Biochemist: Which surface of the target does this binder cover?

Structural biologist: The target is a fimbrial protein from Enterobacterales. A 93-residue minibinder pairs with an extended strand near its N-terminus and lays its own last strand between two others, over a hydrophobic groove. Structures and outcomes here all come from computer prediction, with nothing measured in an assay.

Biochemist: The target sequence is MTKWRLKQGVLAAITMVLSPGGWAISTAPTLTVKVTVLSQPCVIPPGEENITLDFGSVVTKDLYAYTRTAPKDFAIHLAKCDTRIAKTVKVTFSGTEDPALPGLLALDAGSAGKGIAIGLETAAGAVLKLNQASDAYTLMDGDNRISMKAYAQIEPEAQAKRSLNEGAFRASAVFTLDYE

The starting binder, our first template, is DSLEGETLKFRVKHKGEEVDININFEGRHSEYILKIPVSDNPEFRKYVVKEIDKKLDDFLKDHDLDVIVEKFKGDEVEVTKKRRKRKYLIKFR

A model of the two together, with the target as the first chain:
Amino acid sequence: MTKWRLKQGVLAAITMVLSPGGWAISTAPTLTVKVTVLSQPCVIPPGEENITLDFGSVVTKDLYAYTRTAPKDFAIHLAKCDTRIAKTVKVTFSGTEDPALPGLLALDAGSAGKGIAIGLETAAGAVLKLNQASDAYTLMDGDNRISMKAYAQIEPEAQAKRSLNEGAFRASAVFTLDYE
Amino acid sequence: DSLEGETLKFRVKHKGEEVDININFEGRHSEYILKIPVSDNPEFRKYVVKEIDKKLDDFLKDHDLDVIVEKFKGDEVEVTKKRRKRKYLIKFR
Repeated sequence: MTKWRLKQGVLAAITMVLSPGGWAISTAPTLTVKVTVLSQPCVIPPGEENITLDFGSVVTKDLYAYTRTAPKDFAIHLAKCDTRIAKTVKVTFSGTEDPALPGLLALDAGSAGKGIAIGLETAAGAVLKLNQASDAYTLMDGDNRISMKAYAQIEPEAQAKRSLNEGAFRASAVFTLDYE
Repeated sequence: DSLEGETLKFRVKHKGEEVDININFEGRHSEYILKIPVSDNPEFRKYVVKEIDKKLDDFLKDHDLDVIVEKFKGDEVEVTKKRRKRKYLIKFR
């Protein structure tokens, strides 16, 4: 038989509860918690952690006719991804939902333009609801870009009454990444 | 990123019970086993686990580290497995 080499990462202790006054190992009630700390799977480059998407000129006549603007592309850049740490990522956009358009992002207070909300889609055009995790995106080692689309959509009452308030608008959301 | 030499120390108090928690980090991608002398009170044990998870999240959010908290077999109370989430901003105009 060859000699065994044992490498132990964790030593379990055998503990017995016995009466005092001897060679007994006393036990006390304990809670055992295992904590594993991992590096981030990817890095969003400095300067890319805040995304601004400018719709440019939104033609109100098109909103009345077609309900939505044409979708505008954007991406989340995930650099230095290590697939040994995580193989997939899900994105959640969090913010205030528009009461008239559930699942769409409400405009920020103080916007001059009114009667619209911001919708999100996957690159393939599937709906991404606000406050709901996306489907998983498969990661590659190195650089990844998670492509998505955004659009402006007219609220039903504004469309029916042709009552959009034109003007500059702003909307803000937080996004988070869930790696697996 | 390295947590070598870092220490997270805090006290948990709940309904007249308390315990001090001290976590000494060593290296990266490390596994830590905490043995915490607390009463057999299952409510307090669950509370302690929840506070550890919260404190680890707060401590590690600026270190670009994920935390996975798992229960250990045997005399364990439930432990929530968790990855730290960073928050990012998107603006539309």

What happens with glycine in place of Ser30, arginine in place of Lys35 and valine in place of Ile90 in the binder?

Structural biologist: That variant ranks higher and becomes the template. Gly30 keeps the backbone hydrogen bond to target Val37, and Arg35 now rests against target Thr30. Val90 stays in the groove, though it no longer reaches target Phe74. The gain cannot be assigned to any one substitution.

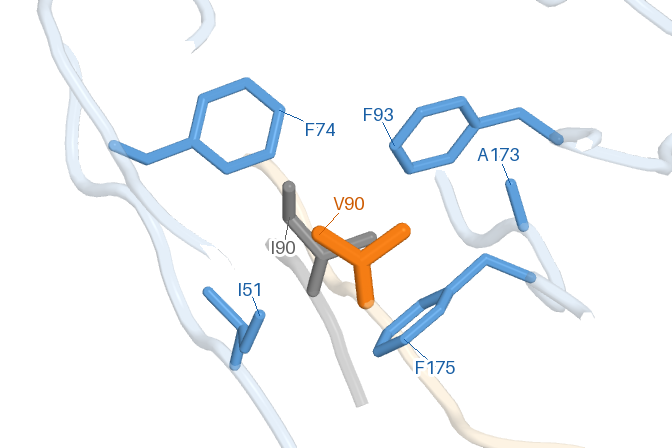
Valine in place of Ile90 near target Ile51, Phe74, Phe93 and Phe175, with the old side chain gray, the new one orange and target residues blue. Here and below, any dashes link polar atoms that lie close in one sampled model; a bond that most other predictions lack is treated as absent in the text.

Biochemist: And serine in place of Asn22, with isoleucine in place of Val90?

Structural biologist: The ranking is essentially unchanged, so the template stays. Binder position 22 only grazes the target either way. Ile90 regains target Phe74, but the groove seems content with either branched side chain.

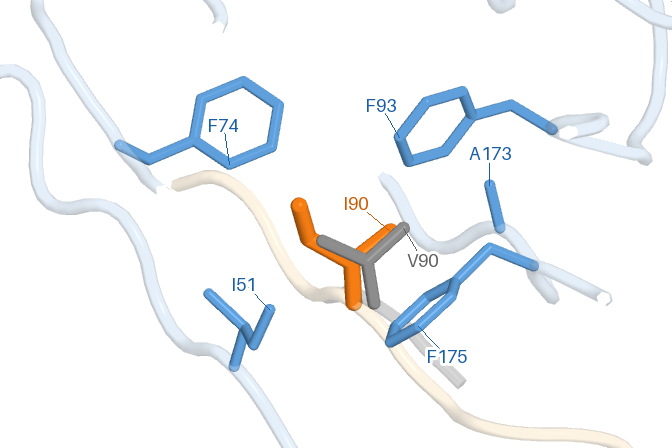
Isoleucine in place of Val90 among target Ile51, Phe74, Phe93 and Phe175.

Biochemist: What about aspartate in place of Glu31, leucine in place of Phe72 and tyrosine in place of Phe92?

Structural biologist: Predicted affinity decreases. Asp31 preserves the salt bridge to target Lys34, and Leu72 keeps its predecessor's contacts. Tyr92 occupies the same pocket as phenylalanine, lined by target Leu53, Phe55, Leu105, Ile118 and Leu120. Burying a hydroxyl among those nonpolar groups may be costly.

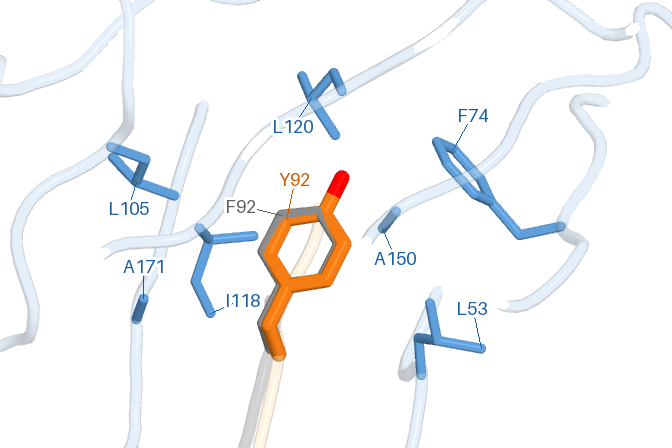
Tyrosine in place of Phe92 near target Leu53, Leu105, Ile118 and Leu120.

Biochemist: Take leucine in place of both Ile33 and Val90, and tryptophan in place of Phe92.

Structural biologist: This ranks far lower. Leu33 still touches target Lys34. In the groove, Leu90 adds target Leu53 and Phe74 while Trp92 keeps the same pocket, so two larger side chains may be crowding it. Next door, binder Arg93 loses its salt bridge to target Asp54.

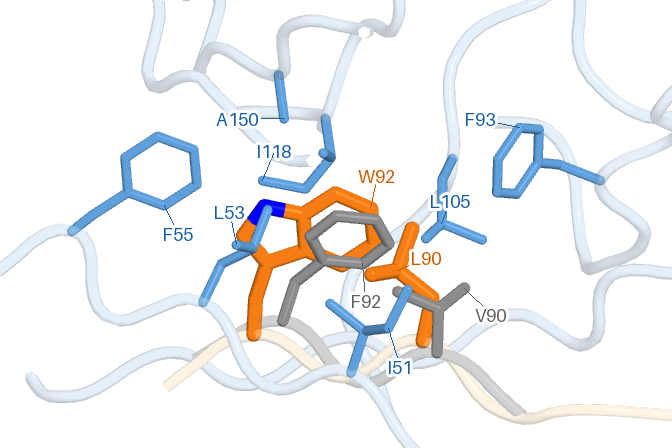
Tryptophan in place of Phe92 and leucine in place of Val90, with target Ile51, Leu53, Phe55 and Phe93.

Biochemist: How does the binder fare with histidine in place of Tyr32, tyrosine in place of Lys87 and lysine in place of Tyr88?

Structural biologist: Predicted affinity drops sharply, and the binder cannot be placed reliably. In the template, Tyr32 covers target Val37, and Tyr88 lies against target Ile44, Glu49 and Phe175. Making both more polar could weaken two hydrophobic patches at once, but there are no trustworthy new contacts to check.

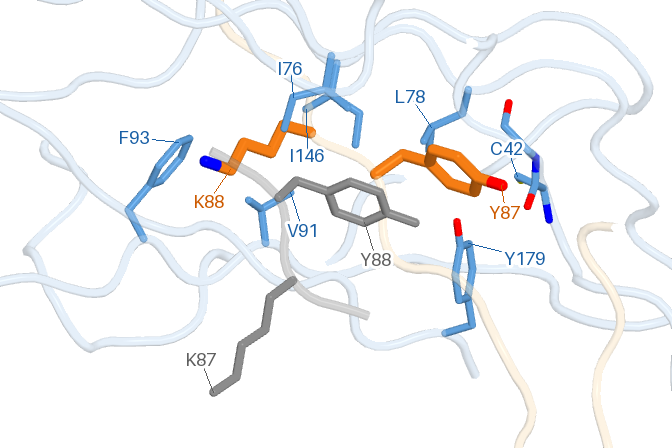
Lysine in place of Tyr88 and tyrosine in place of Lys87, overlaid on the template's pose near target Cys42, Val43 and Phe93.

Biochemist: Now phenylalanine in place of Arg28, tyrosine in place of Gly30 and arginine in place of Ile36?

Structural biologist: It ranks far below the template, with no dependable binding arrangement. Binder Ile36 normally pairs with target Leu31 and leans on its side chain, a poor setting, presumably, for a charge. The new rings at the start of that binder strand might also interfere.

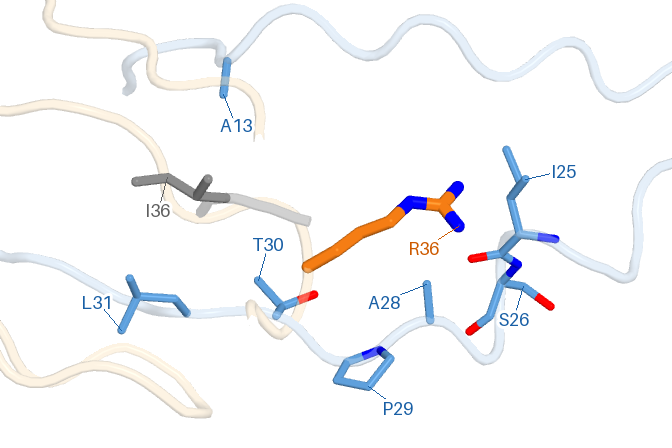
Arginine in place of Ile36, overlaid on the template's pose beside target Pro29, Thr30 and Leu31.

Biochemist: Suppose we have phenylalanine in place of Tyr32, alanine in place of Lys71 and glutamine in place of Phe92.

Structural biologist: Predicted affinity falls steeply, and the docking is uncertain. The template's Tyr32 and Lys71 touch target Val37 and Leu31, respectively. I suspect Gln92 most, since it offers a polar amide to a pocket that held a hydrophobic ring.

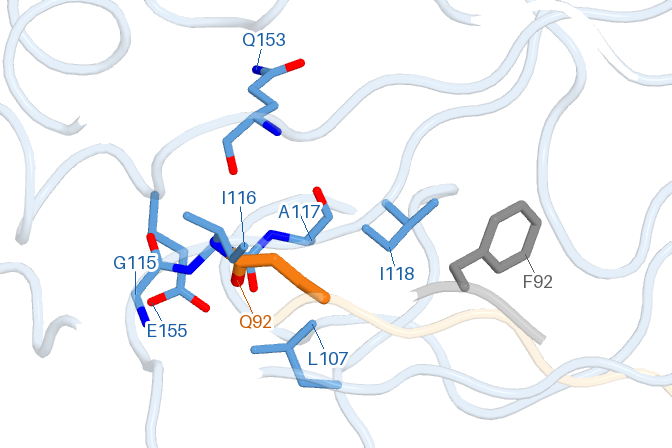
Glutamine in place of Phe92, overlaid on the template's pose near target Leu107, Ile116 and Ile118.

Biochemist: What of glutamine in place of Arg83, methionine in place of Lys85 and arginine in place of Tyr88?

Structural biologist: The variant ranks much lower. Gln83 gives up arginine's contacts with target Leu38, Ser39 and Pro41. Met85 touches target Gln40 but cannot keep the salt bridge to target Asp178. Arg88 loses target Glu49 and brings a charge beside target Ile44 and Phe175. Any of these could contribute.

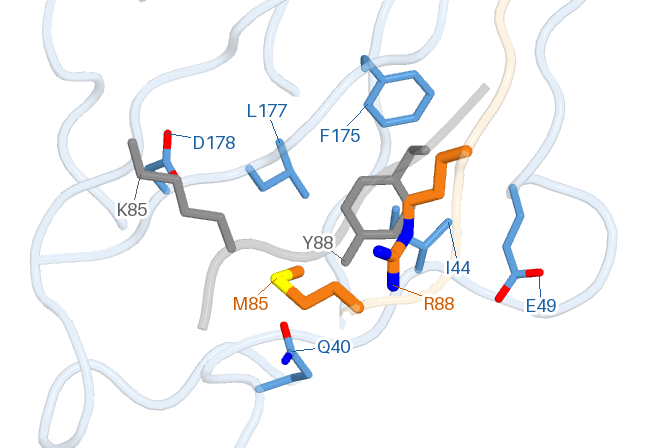
Arginine in place of Tyr88 and methionine in place of Lys85, with target Gln40, Ile44, Phe175 and Asp178.

Biochemist: And methionine in place of Glu26, isoleucine in place of Gly30 and tyrosine in place of Lys91?

Structural biologist: Predicted affinity goes down. Binder position 26 hardly engages the target, and the other two keep their backbone pairing, with Tyr91 adding target Thr52, Arg170 and Ser172. However, binder His29 loses its hydrogen bond to target Ser39, perhaps disturbed by the branched Ile30 beside it.

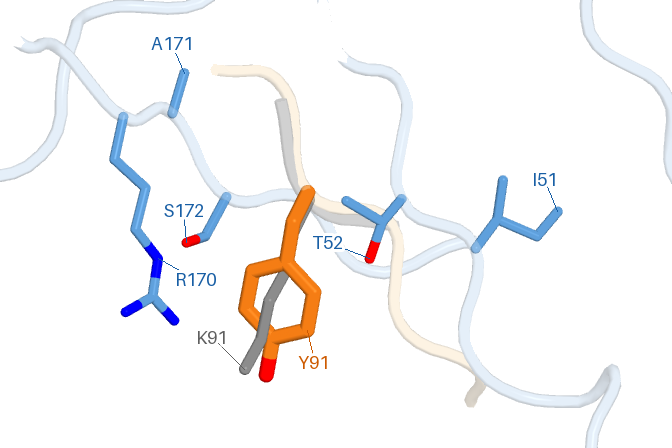
Tyrosine in place of Lys91 near target Thr52, Arg170 and Ser172.

Biochemist: Consider alanine in place of Lys81, arginine in place of Lys82 and isoleucine in place of Val90.

Structural biologist: This ranks higher and is carried forward as the template. Neither lysine holds a steady contact, but the binder now shifts: Ala81 forms backbone hydrogen bonds with target Thr36 and Leu38, and Arg82 lies against that leucine. Ile90 reaches target Phe74 again. Since it makes no evident difference alongside Ser22, the new strand pairing is the likelier explanation.

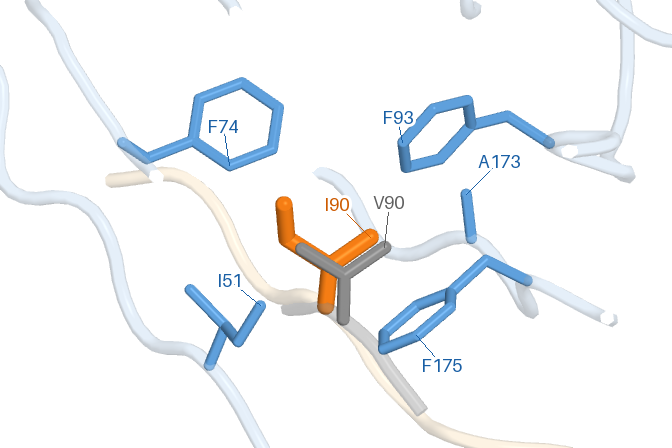
Isoleucine in place of Val90, with target Ile51, Phe74, Ala173 and Phe175.

Biochemist: What follows from serine in place of Gly30, valine in place of Glu78 and histidine in place of Tyr88?

Structural biologist: Predicted affinity holds about level, and the template stands. Ser30 still pairs with target Val37, and Val78 still touches target Lys34. His88 keeps tyrosine's neighbours and adds a hydrogen bond to the backbone of target Glu49, so a smaller ring appears acceptable.

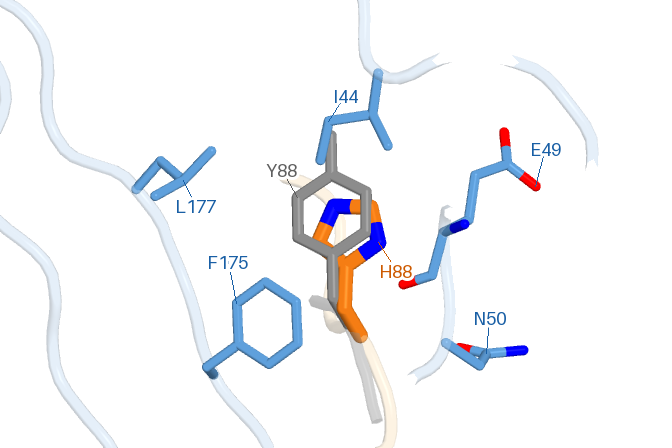
Histidine in place of Tyr88 beside target Ile44, Glu49 and Phe175.

Biochemist: How about tyrosine in place of Leu65 and glutamine in place of Arg83?

Structural biologist: Predicted affinity increases, making this the template. Tyr65 retains leucine's contact with target Val37 and adds a hydrogen bond to target Ser39. Where Arg83 only rests on target Gln40, Gln83 hydrogen-bonds to it and pairs with the backbone of target Leu38. Gln83 also appears in the much lower-ranked variant with Met85 and Arg88, so its value may depend on the shifted pose or its companions.

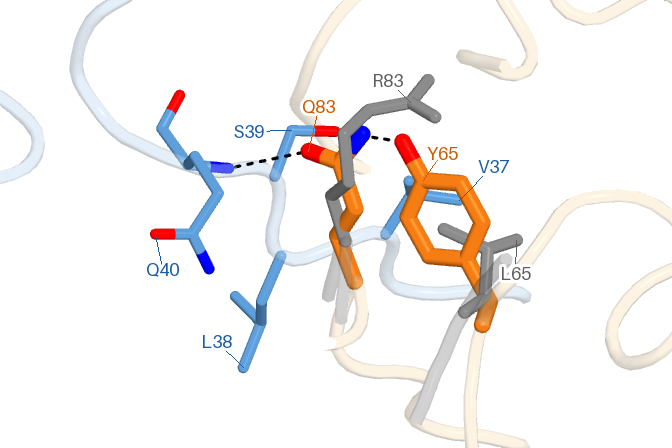
Glutamine in place of Arg83 and tyrosine in place of Leu65 along target Val37, Leu38, Ser39 and Gln40.

Biochemist: And glutamine in place of Glu31, with tyrosine in place of Phe92?

Structural biologist: That ranks far lower. Gln31 trades the salt bridge with target Lys34 for a hydrogen bond to target Thr36, and Tyr92 again brings a hydroxyl into the nonpolar pocket. Both Tyr92 variants rank lower, but both also alter binder Glu31, so the effects cannot be separated.

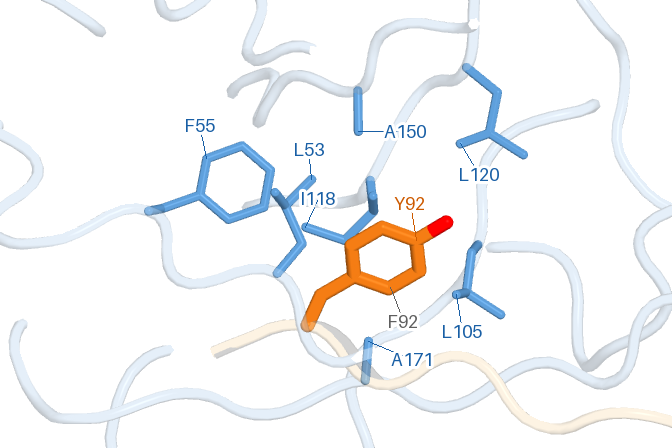
Tyrosine in place of Phe92 among target Leu53, Phe55, Leu105 and Ile118.

Biochemist: What does methionine in place of Ile52 do, together with threonine in place of Arg93?

Structural biologist: Predicted affinity decreases greatly. Met52, in the binder's helix, still touches target Val33. Thr93 keeps the backbone pairing but loses target Thr52, and its salt bridge with target Asp54 becomes a simple hydrogen bond. That may loosen the strand's end, although distant binder Arg28 also loses hydrogen bonds.

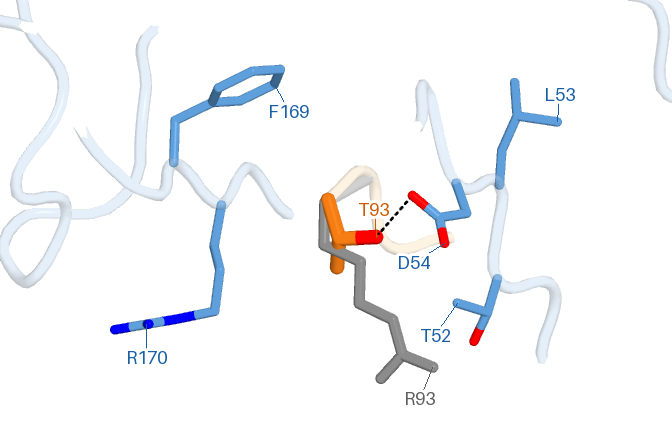
Threonine in place of Arg93 near target Thr52, Leu53 and Asp54.

Biochemist: And valine in place of Lys87, with leucine in place of Tyr88?

Structural biologist: The ranking barely moves, so the template remains. Val87 lets go of target Val174 and Thr176, and binder Lys85 loses its salt bridge. Leu88 keeps tyrosine's contacts and adds target Leu177, suggesting that this patch does not require a ring.

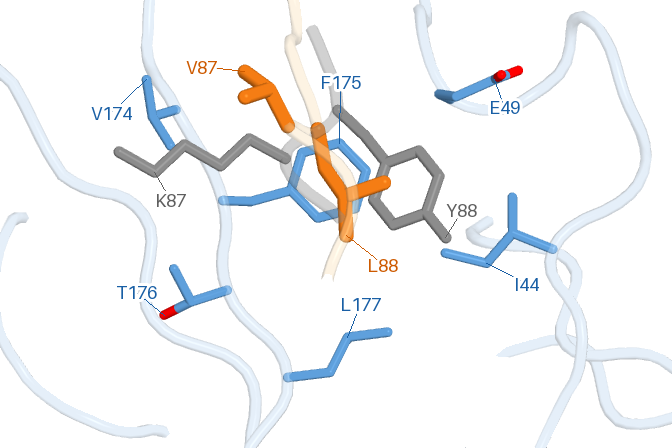
Leucine in place of Tyr88 and valine in place of Lys87, with target Ile44, Val174, Phe175 and Leu177.

Biochemist: Which design is best overall?

Structural biologist: The template carrying Gly30, Arg35, Tyr65, Ala81, Arg82 and Gln83, with the original Ile90 restored. It ranks far above the start, and its interface is predicted with confidence. Its sequence is DSLEGETLKFRVKHKGEEVDININFEGRHGEYILRIPVSDNPEFRKYVVKEIDKKLDDFLKDHDYDVIVEKFKGDEVEVTARQRKRKYLIKFR

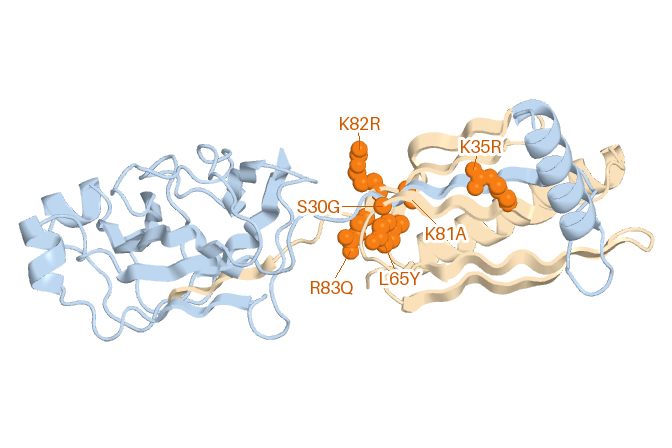
The final complex, with the target pale blue, the binder pale orange and side chains that differ from the start as orange spheres.

Biochemist: So what does this target want from a binder?

Structural biologist: The predictions favor backbone pairing on both sides of the target's N-terminal strand, through binder positions 30 to 38 and 75 to 83. Within that framework they favor glycine or serine at 30, glutamate at 31 facing target Lys34, nonpolar isoleucine at 36, and Tyr65 with Gln83 for hydrogen bonds around target Ser39 and Gln40.

In the groove, they favor binder Phe92 in the hydrophobic pocket, isoleucine or valine at 90, tyrosine, histidine or leucine at 88, and Arg93 opposite target Asp54. They argue against a positive charge at binder 36 or 88, bulk at 30, a larger or more polar side chain at 92, and giving up the charge at 31 or 93. Because every variant combines substitutions, each of these preferences is an inference.